The surface of dihydrofolate reductase covered by this nanobody consisted mostly of loops and helices, where aromatic and aliphatic side chains lay among aspartates and exposed backbone groups. The target came from Alphaproteobacteria, and the binder was a VHH of 116 residues. All structures and outcomes here were computed predictions, with none checked by experiment.

Target sequence: MPLFRAYMAVSADGYIARTDGSVDWLHDYDPVDFGYNDFYAGLGHIVMGRASYEQARGFGPDWHYAGKPCTVVTSQALSDLPAGVRTHPADFAALAQDLRQTTQGDVWLFGGAQLWAGFLSAGAVDRFELYVIPTLLGQGMPLLPKSQDVRLALHESETLTRGVMKLVYNVV

Starting binder sequence: EVQLVESGGGLVQAGGSLRLSCAASGSISNIKAEGWYRQAPGKQRVVVASIIYPVIKFYSNSVKGRFTISRDNAKNTVYLQMNSLKPEDTAVYYCWLSLKGEPPYWGQGTQVTVSS

Co-folded model of the target and the binder:
Amino acid sequence: MPLFRAYMAVSADGYIARTDGSVDWLHDYDPVDFGYNDFYAGLGHIVMGRASYEQARGFGPDWHYAGKPCTVVTSQALSDLPAGVRTHPADFAALAQDLRQTTQGDVWLFGGAQLWAGFLSAGAVDRFELYVIPTLLGQGMPLLPKSQDVRLALHESETLTRGVMKLVYNVV
Amino acid sequence: EVQLVESGGGLVQAGGSLRLSCAASGSISNIKAEGWYRQAPGKQRVVVASIIYPVIKFYSNSVKGRFTISRDNAKNTVYLQMNSLKPEDTAVYYCWLSLKGEPPYWGQGTQVTVSS
């Protein structure tokens, strides 16, 4: 059964970015292995919000996620979609049901915040894989602003280099 | 505005190592991603390794475990350490850099030749 997974770095005080959206504070952790190749290899589908899709178009000269089916949640018609990329309206329950039935491998809920909130409201987030960075930002963009309490159960933890903690939580 | 200069290519025996460097100059801000592509004779240019900023590193299956991408931020330089080289790694290697709101920048390429 596919798991719907988040994969992200957070500061020790719970932020994913500075208030202006920058992630410069992650720069010193370049040598740390965040396990991306193995995480990516296990995916059968990627889901993005429209803003995240537009950002991801710049992650290389070519579409980085070629070879993985990708759904962009938007009501807008998008032109020049890469092969394997489709759109879907913001009916998160319907999308989650479809992907649970059809996906071999896990589903990456790429982001952003509205995508996360939509999937959480539909009960369709299974796992948070968090990399806790030993930095206190004091303020910033929270992991999940304006959400109800979400209970988590620890599935796995690992100490990485440079004081980074990998924490994998299942949503209960 | 941004110029990329590769170095470190050359001829090496199979099983050997090379380190490619890509020095960036000009106005460097808001990097989204950077990395290396390669193009073997008669083939399409394909990804080798990339950094999706700030810290996500990706490697193609053909190089995973043998190649390592890294960055020296003080020098604005990205490196590709290539170990356990094989004749099929023979190609022109291009570095690239993507900035927010701009098309990718490319280097001119450096030849790597691996003899059997």

Residues were numbered sequentially along each chain, without an antibody numbering scheme. In the starting design, which served as the first reference, CDR2 lay across target L26, F34, Y36 and H64, and binder K57 formed a salt bridge with target D30. CDR1, CDR3 and several framework residues met the target stretch from Q55 to D62.

Scored the I31V, I52L, P54A mutant; the predicted verdict was beneficial. In CDR2, A54 lay against target L26 and H27 where proline had met V23 and L26, and L52 kept target H64 but left F59. V31 only grazed the target. Binder N30 and K32 gained hydrogen bonds to the backbone of target D20 and G21, while binder F58 and Y59 lost contacts. CDR1 may have settled more closely, though no single replacement could be credited. This mutant became the reference.

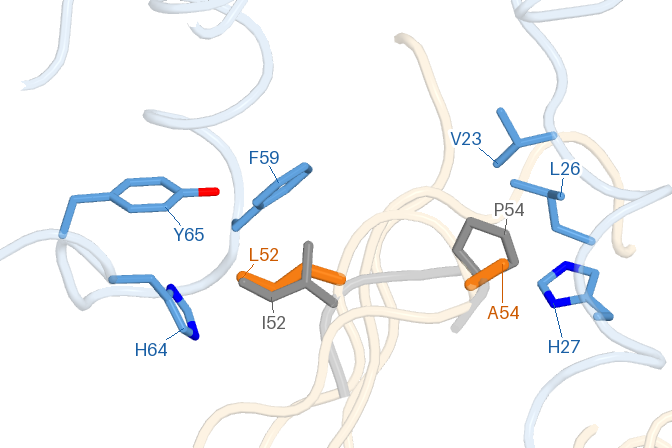
P54A and I52L near target V23, L26, H27, F59 and H64, with old side chains in gray, new ones in orange and target residues in blue. Each close-up shows one of several predicted models, with close polar atoms joined by dashes; the discussion ignores those that don't recur across predictions.

Mutant I56D, scored against the target: a large loss in predicted affinity. I56 in CDR2 had rested against the ring of target Y36, and with aspartate the binder could not be placed reliably. The likely cause was the cost of taking a carboxylate out of water and into an aromatic patch.

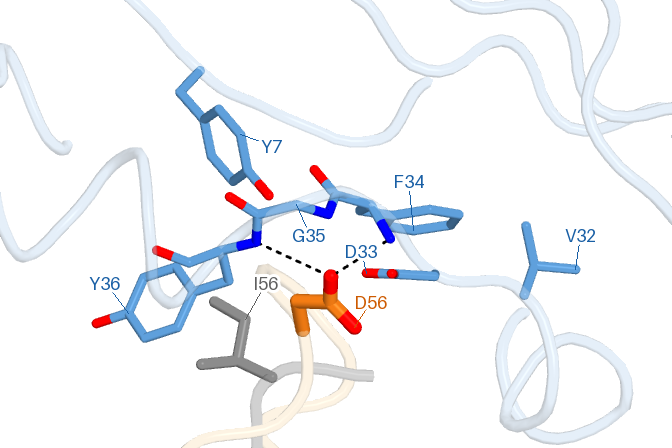
I56D among target Y7, F34 and Y36.

Once N30L, A54L and W96Y were introduced, the modelled interaction weakened sharply. N30 had hydrogen-bonded to the backbone of target D20, A54 had fitted against target L26 and H27, and W96 in CDR3 had covered target F59, G60 and H64. No dependable complex emerged. A lost polar group, crowding at position 54 and a smaller ring were all possible causes.

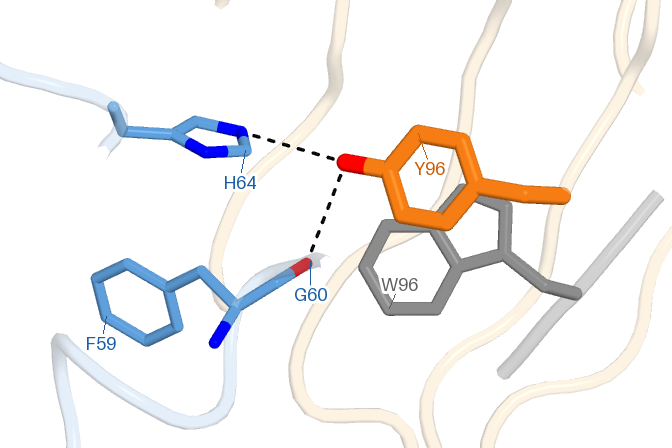
W96Y beside target F59, G60 and H64.

Computed for N30R, S50L and K57V: much weaker binding to the target. In CDR2, S50 had hydrogen-bonded to target H64, and K57 had held target D30 by both a salt bridge and a backbone hydrogen bond. Leucine and valine side chains could supply none of these, but the mutant's position was too uncertain to show which loss mattered.

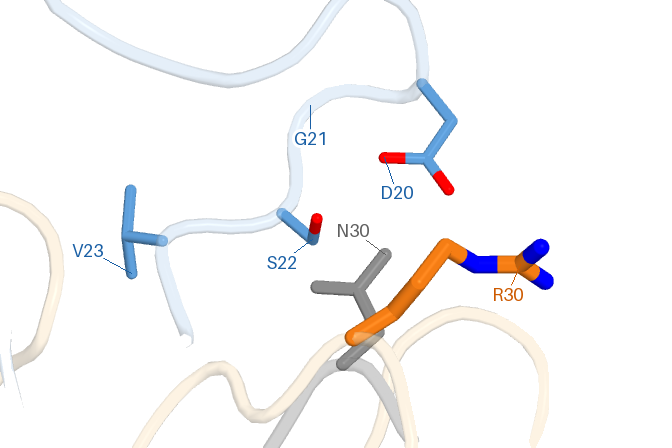
N30R beside target D20, G21, S22 and V23.

The predicted effect of K100Q on binding was neutral. The CDR3 lysine had donated a hydrogen bond to the backbone of target D20, whereas glutamine only brushed target D20 and Q55. Binder N30 lost its bond to that backbone too, suggesting that neither bond contributed much. The reference kept K100.

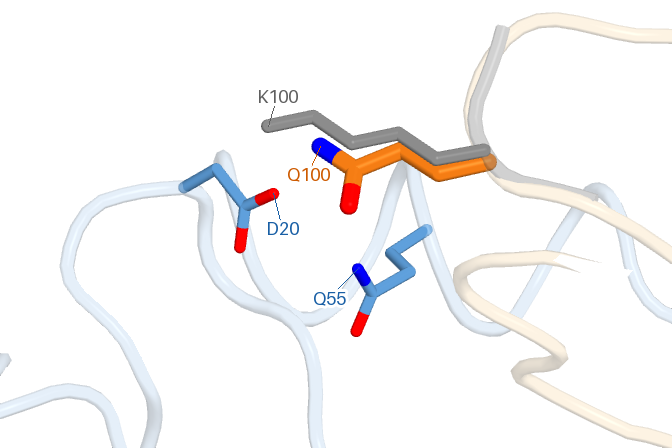
K100Q with target D20 and Q55.

Scored the N30S, V31L, L52M mutant; it was predicted to be inconsequential. S30 let go of target D20 and S22, and L31 remained at the fringe of target H27. M52 reached beyond target H64 to Y36 and F59, while binder K32 lost its contacts with target G21 and Q55. Gains and losses may have cancelled, and none of the replacements was kept.

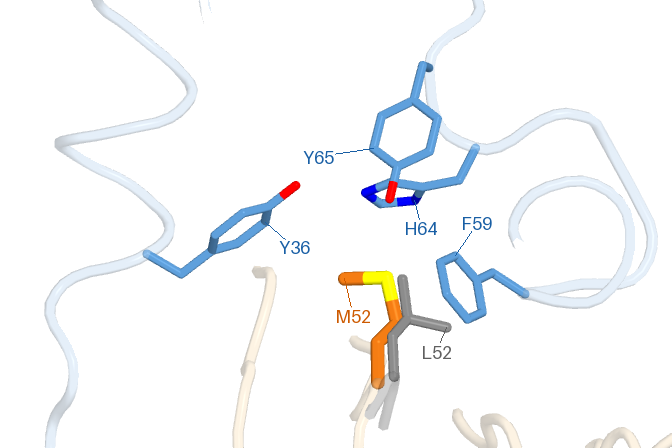
L52M among target Y36, F59, H64 and Y65.

Mutant A33S, scored against the target: a loss in predicted affinity. The CDR1 serine preserved alanine's packing against target F59 and added a hydrogen bond to its backbone, but binder Y37 lost a hydrogen bond to target D62. The new bond perhaps failed to repay the cost of burying a hydroxyl beside a phenyl ring.

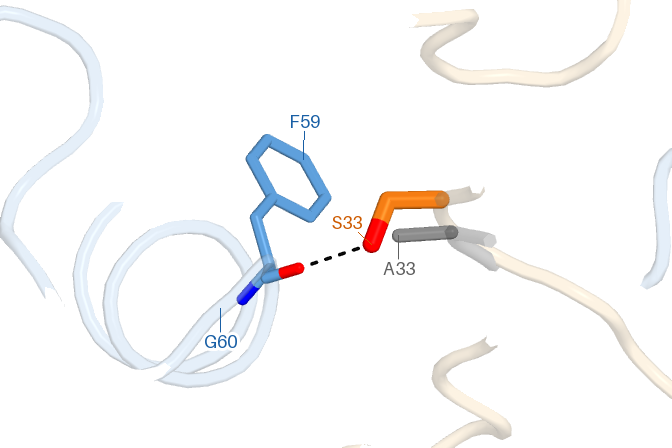
A33S next to target F59 and G60.

Once K32S, A33T and S98F were introduced, the computed interaction weakened greatly. K32 had bonded to the backbone of target G21 and leaned on Q55 and F59. Binder A33 had also touched target F59, and S98 in CDR3 had skimmed it. Larger side chains at 33 and 98 might have crowded that ring, but there was no trustworthy structure to check.

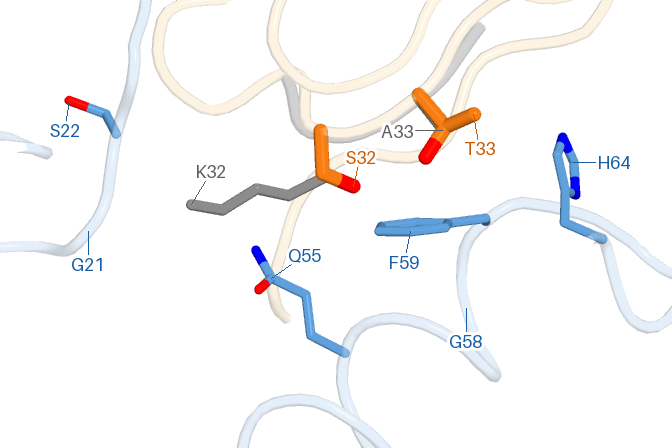
K32S and A33T with target G21, Q55, G58 and F59.

Computed for Y53W: essentially unaltered binding to the target. The CDR2 tyrosine had hydrogen-bonded to target Q55 and contacted Q55, F59 and F110. Tryptophan kept target F59 and exchanged the rest for V23. Either large aromatic seemed adequate here, and the tyrosine stayed.

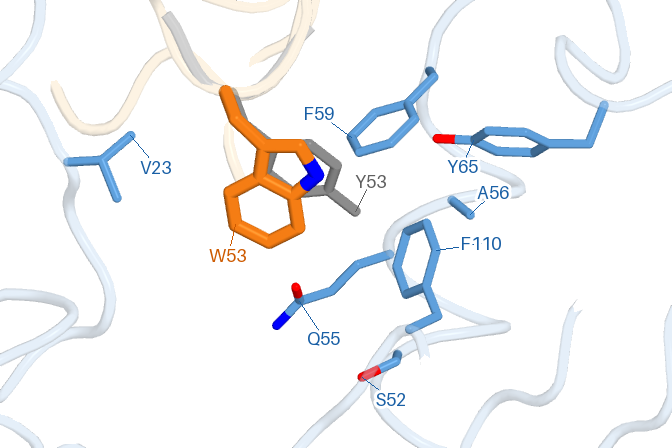
Y53W among target V23, Q55, F59 and F110.

The effect of N30R alone on predicted binding was neutral. Arginine formed a salt bridge with target D20 in place of asparagine's backbone hydrogen bond and its contact with target S22. This apparently even trade was not carried forward, but it pointed to S50L, K57V or both as the trouble in the earlier mutant containing N30R.

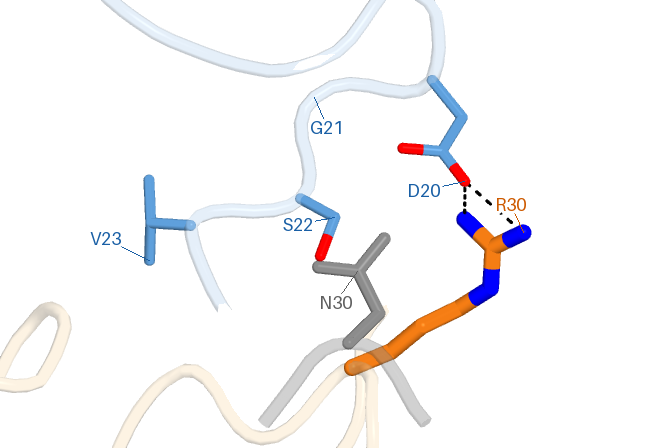
N30R facing the target loop from D20 to V23.

Scored the A54I mutant; the computed verdict was detrimental. Isoleucine retained target L26 and H27 and added V23 and D24. However, binder N30 and Y37 lost hydrogen bonds to the target backbone, and binder Y53 left target F110. Although other contacts formed, the branched side chain probably shifted the binder out of a better fit.

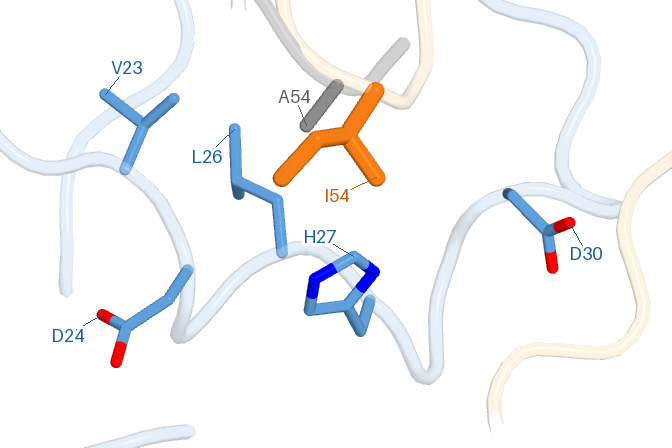
A54I against target V23, D24, L26 and H27.

Mutant S50E, scored against the target: a drop in expected affinity. Glutamate hydrogen-bonded to target H64 as serine had, but binder Y37 lost its packing and backbone bond with target D62, and binder N30 lost its bond to target D20. The longer, charged side chain may have been hard to accommodate near a loop that already carried an aspartate.

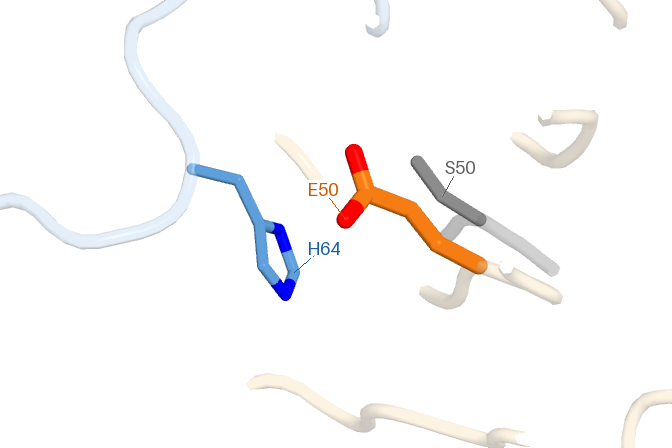
S50E beside target H64.

Once K32M was introduced, the predicted interaction strengthened. Lysine's hydrogen bond to the backbone of target G21 and its contact with F59 disappeared, and methionine lay against target V23 and Q55. An uncharged chain of similar reach plausibly suited this partly nonpolar spot. In the framework, binder R45 engaged target P61 and D62 as binder Y37 released D62, so the benefit may not have been wholly local. K32M joined the reference.

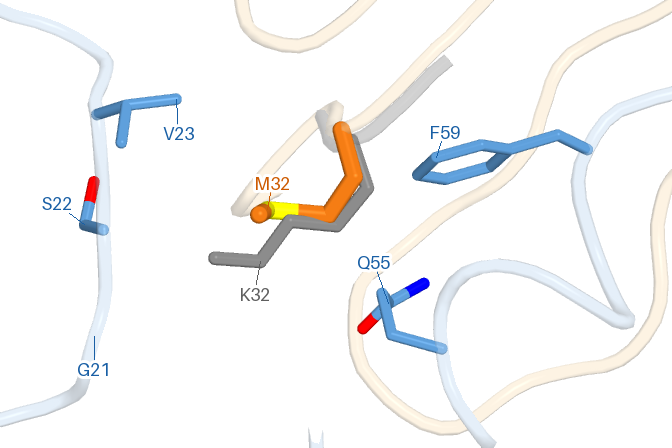
K32M with target G21, V23, Q55 and F59.

Computed for L52G: far weaker binding to the target. In the new reference, leucine had sat against target F59 and H64, whereas glycine made no lasting contact. Binder N30 and M32 also came away from target S22 and V23. Removing the side chain probably left a gap beside the two rings and loosened CDR2.

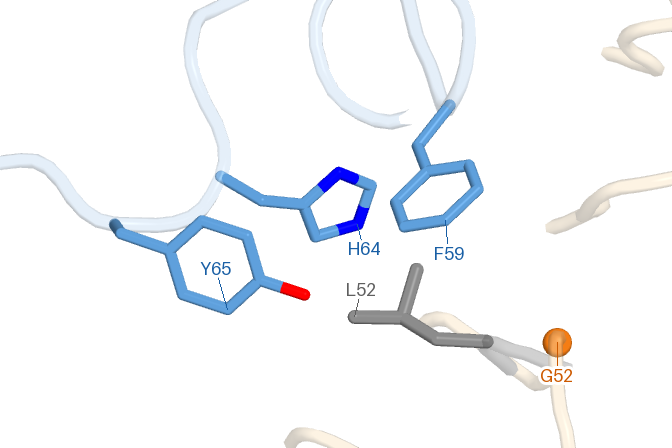
L52G near target F59, H64 and Y65.

The combined effect of N30D, L52V and K57I on modelled binding was negative. The binder's new aspartate kept the hydrogen bond to target S22 but brought a like charge close to target D20. V52 preserved leucine's partners, while I57 gave up the salt bridge and backbone hydrogen bond to target D30. The two charge changes were the likelier culprits, though neither was isolated.

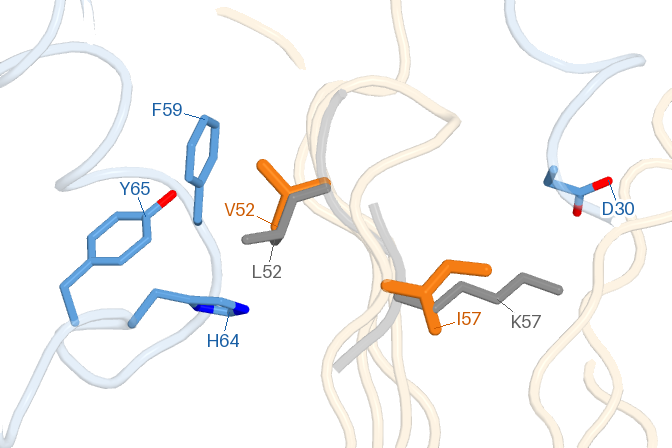
L52V and K57I with target D30, F59 and H64.

Scored the A54Q mutant; it was predicted to be detrimental. Alanine had nestled against target L26 and H27, but glutamine scarcely reached H27, and binder N30 and M32 lost their packing with target S22 and V23. Together with A54I, this suggested that position 54 disfavored extra bulk, whether polar or nonpolar.

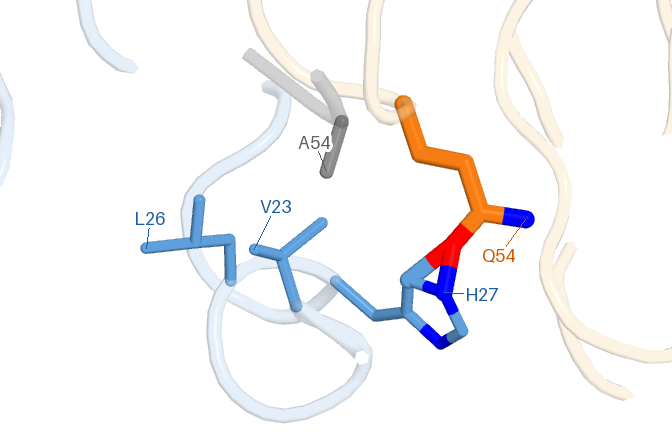
A54Q beside target V23, L26 and H27.

Mutant S50Y, L52Y, P104Y, scored against the target: a loss in computed affinity. Y50 leaned on target H64, while Y52 kept only target F59. In CDR3, Y104 extended proline's contact with target G58 to G60 and P61 and hydrogen-bonded to the backbone of R57 and G60. Binder M32 and R45 lost contacts, however. The added rings may have been too bulky together, and their separate effects remained unknown.

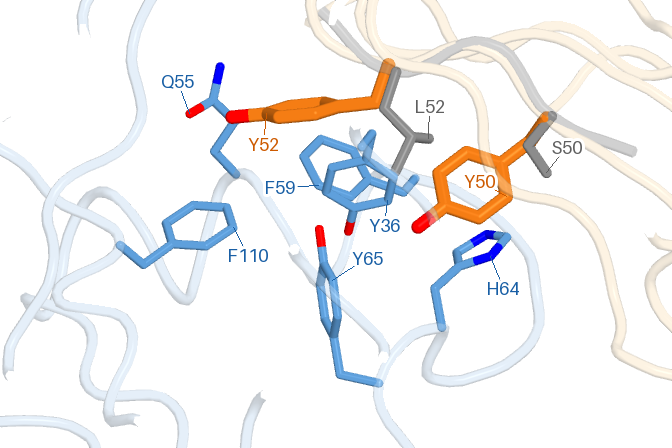
L52Y and S50Y among target Y36, F59, H64 and Y65.

Once P104N was introduced, the modelled interaction strengthened. Proline had simply rested against target G58, whereas asparagine hydrogen-bonded to its backbone, and a small amide plausibly suited so accessible a main chain. Binder V31 and Y37 gained hydrogen bonds with target H27 and D62, binder M32 moved from target Q55 to F59, and binder R45 left target P61. This mutant became the reference.

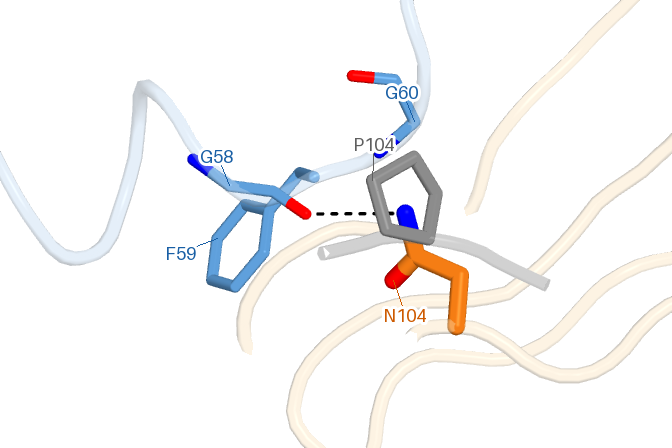
P104N next to target G58, F59 and G60.

The best design overall carried I31V, K32M, I52L, P54A and P104N. It was predicted to bind far better than the starting design, and its interface was modelled with confidence.

Final binder sequence: EVQLVESGGGLVQAGGSLRLSCAASGSISNVMAEGWYRQAPGKQRVVVASILYAVIKFYSNSVKGRFTISRDNAKNTVYLQMNSLKPEDTAVYYCWLSLKGEPNYWGQGTQVTVSS

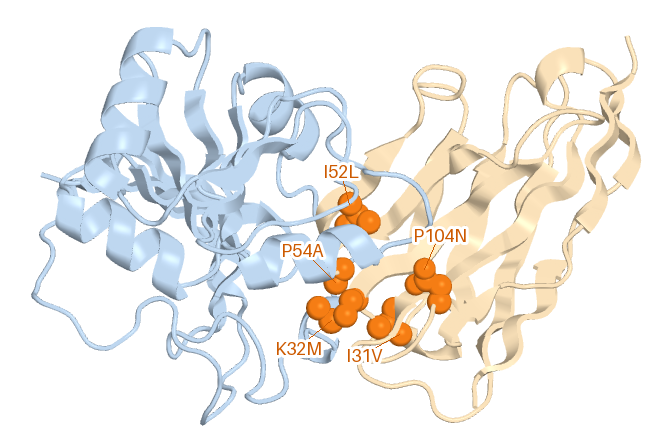
The whole final complex, with the target in pale blue, the binder in pale orange and the side chains that differ from the start as orange spheres.

Overall, the predictions favored a closely fitted nonpolar core against target V23, L26, Y36, F59 and H64. On the binder, this meant isoleucine at 56, a medium-sized hydrophobic residue such as leucine at 52, tyrosine or tryptophan at 53, methionine over lysine at 32, and alanine at 33 and 54. Around that core they favored asparagine at 104 for the backbone of target G58 and serine at 50 for target H64. Binder K57, paired with target D30, and binder W96, over target F59 and G60, also looked worth keeping, although each was replaced only in combination. Binder positions 30 and 100 were more forgiving, accepting arginine and glutamine respectively.

The predictions argued against acidic residues at binder positions 50 and 56, and possibly at 30, as well as a hydroxyl at 33, a missing side chain at 52 and added bulk at 54. An extra local contact was a poor guide on its own, since several replacements gained one while disturbing the fit elsewhere and lowering predicted affinity.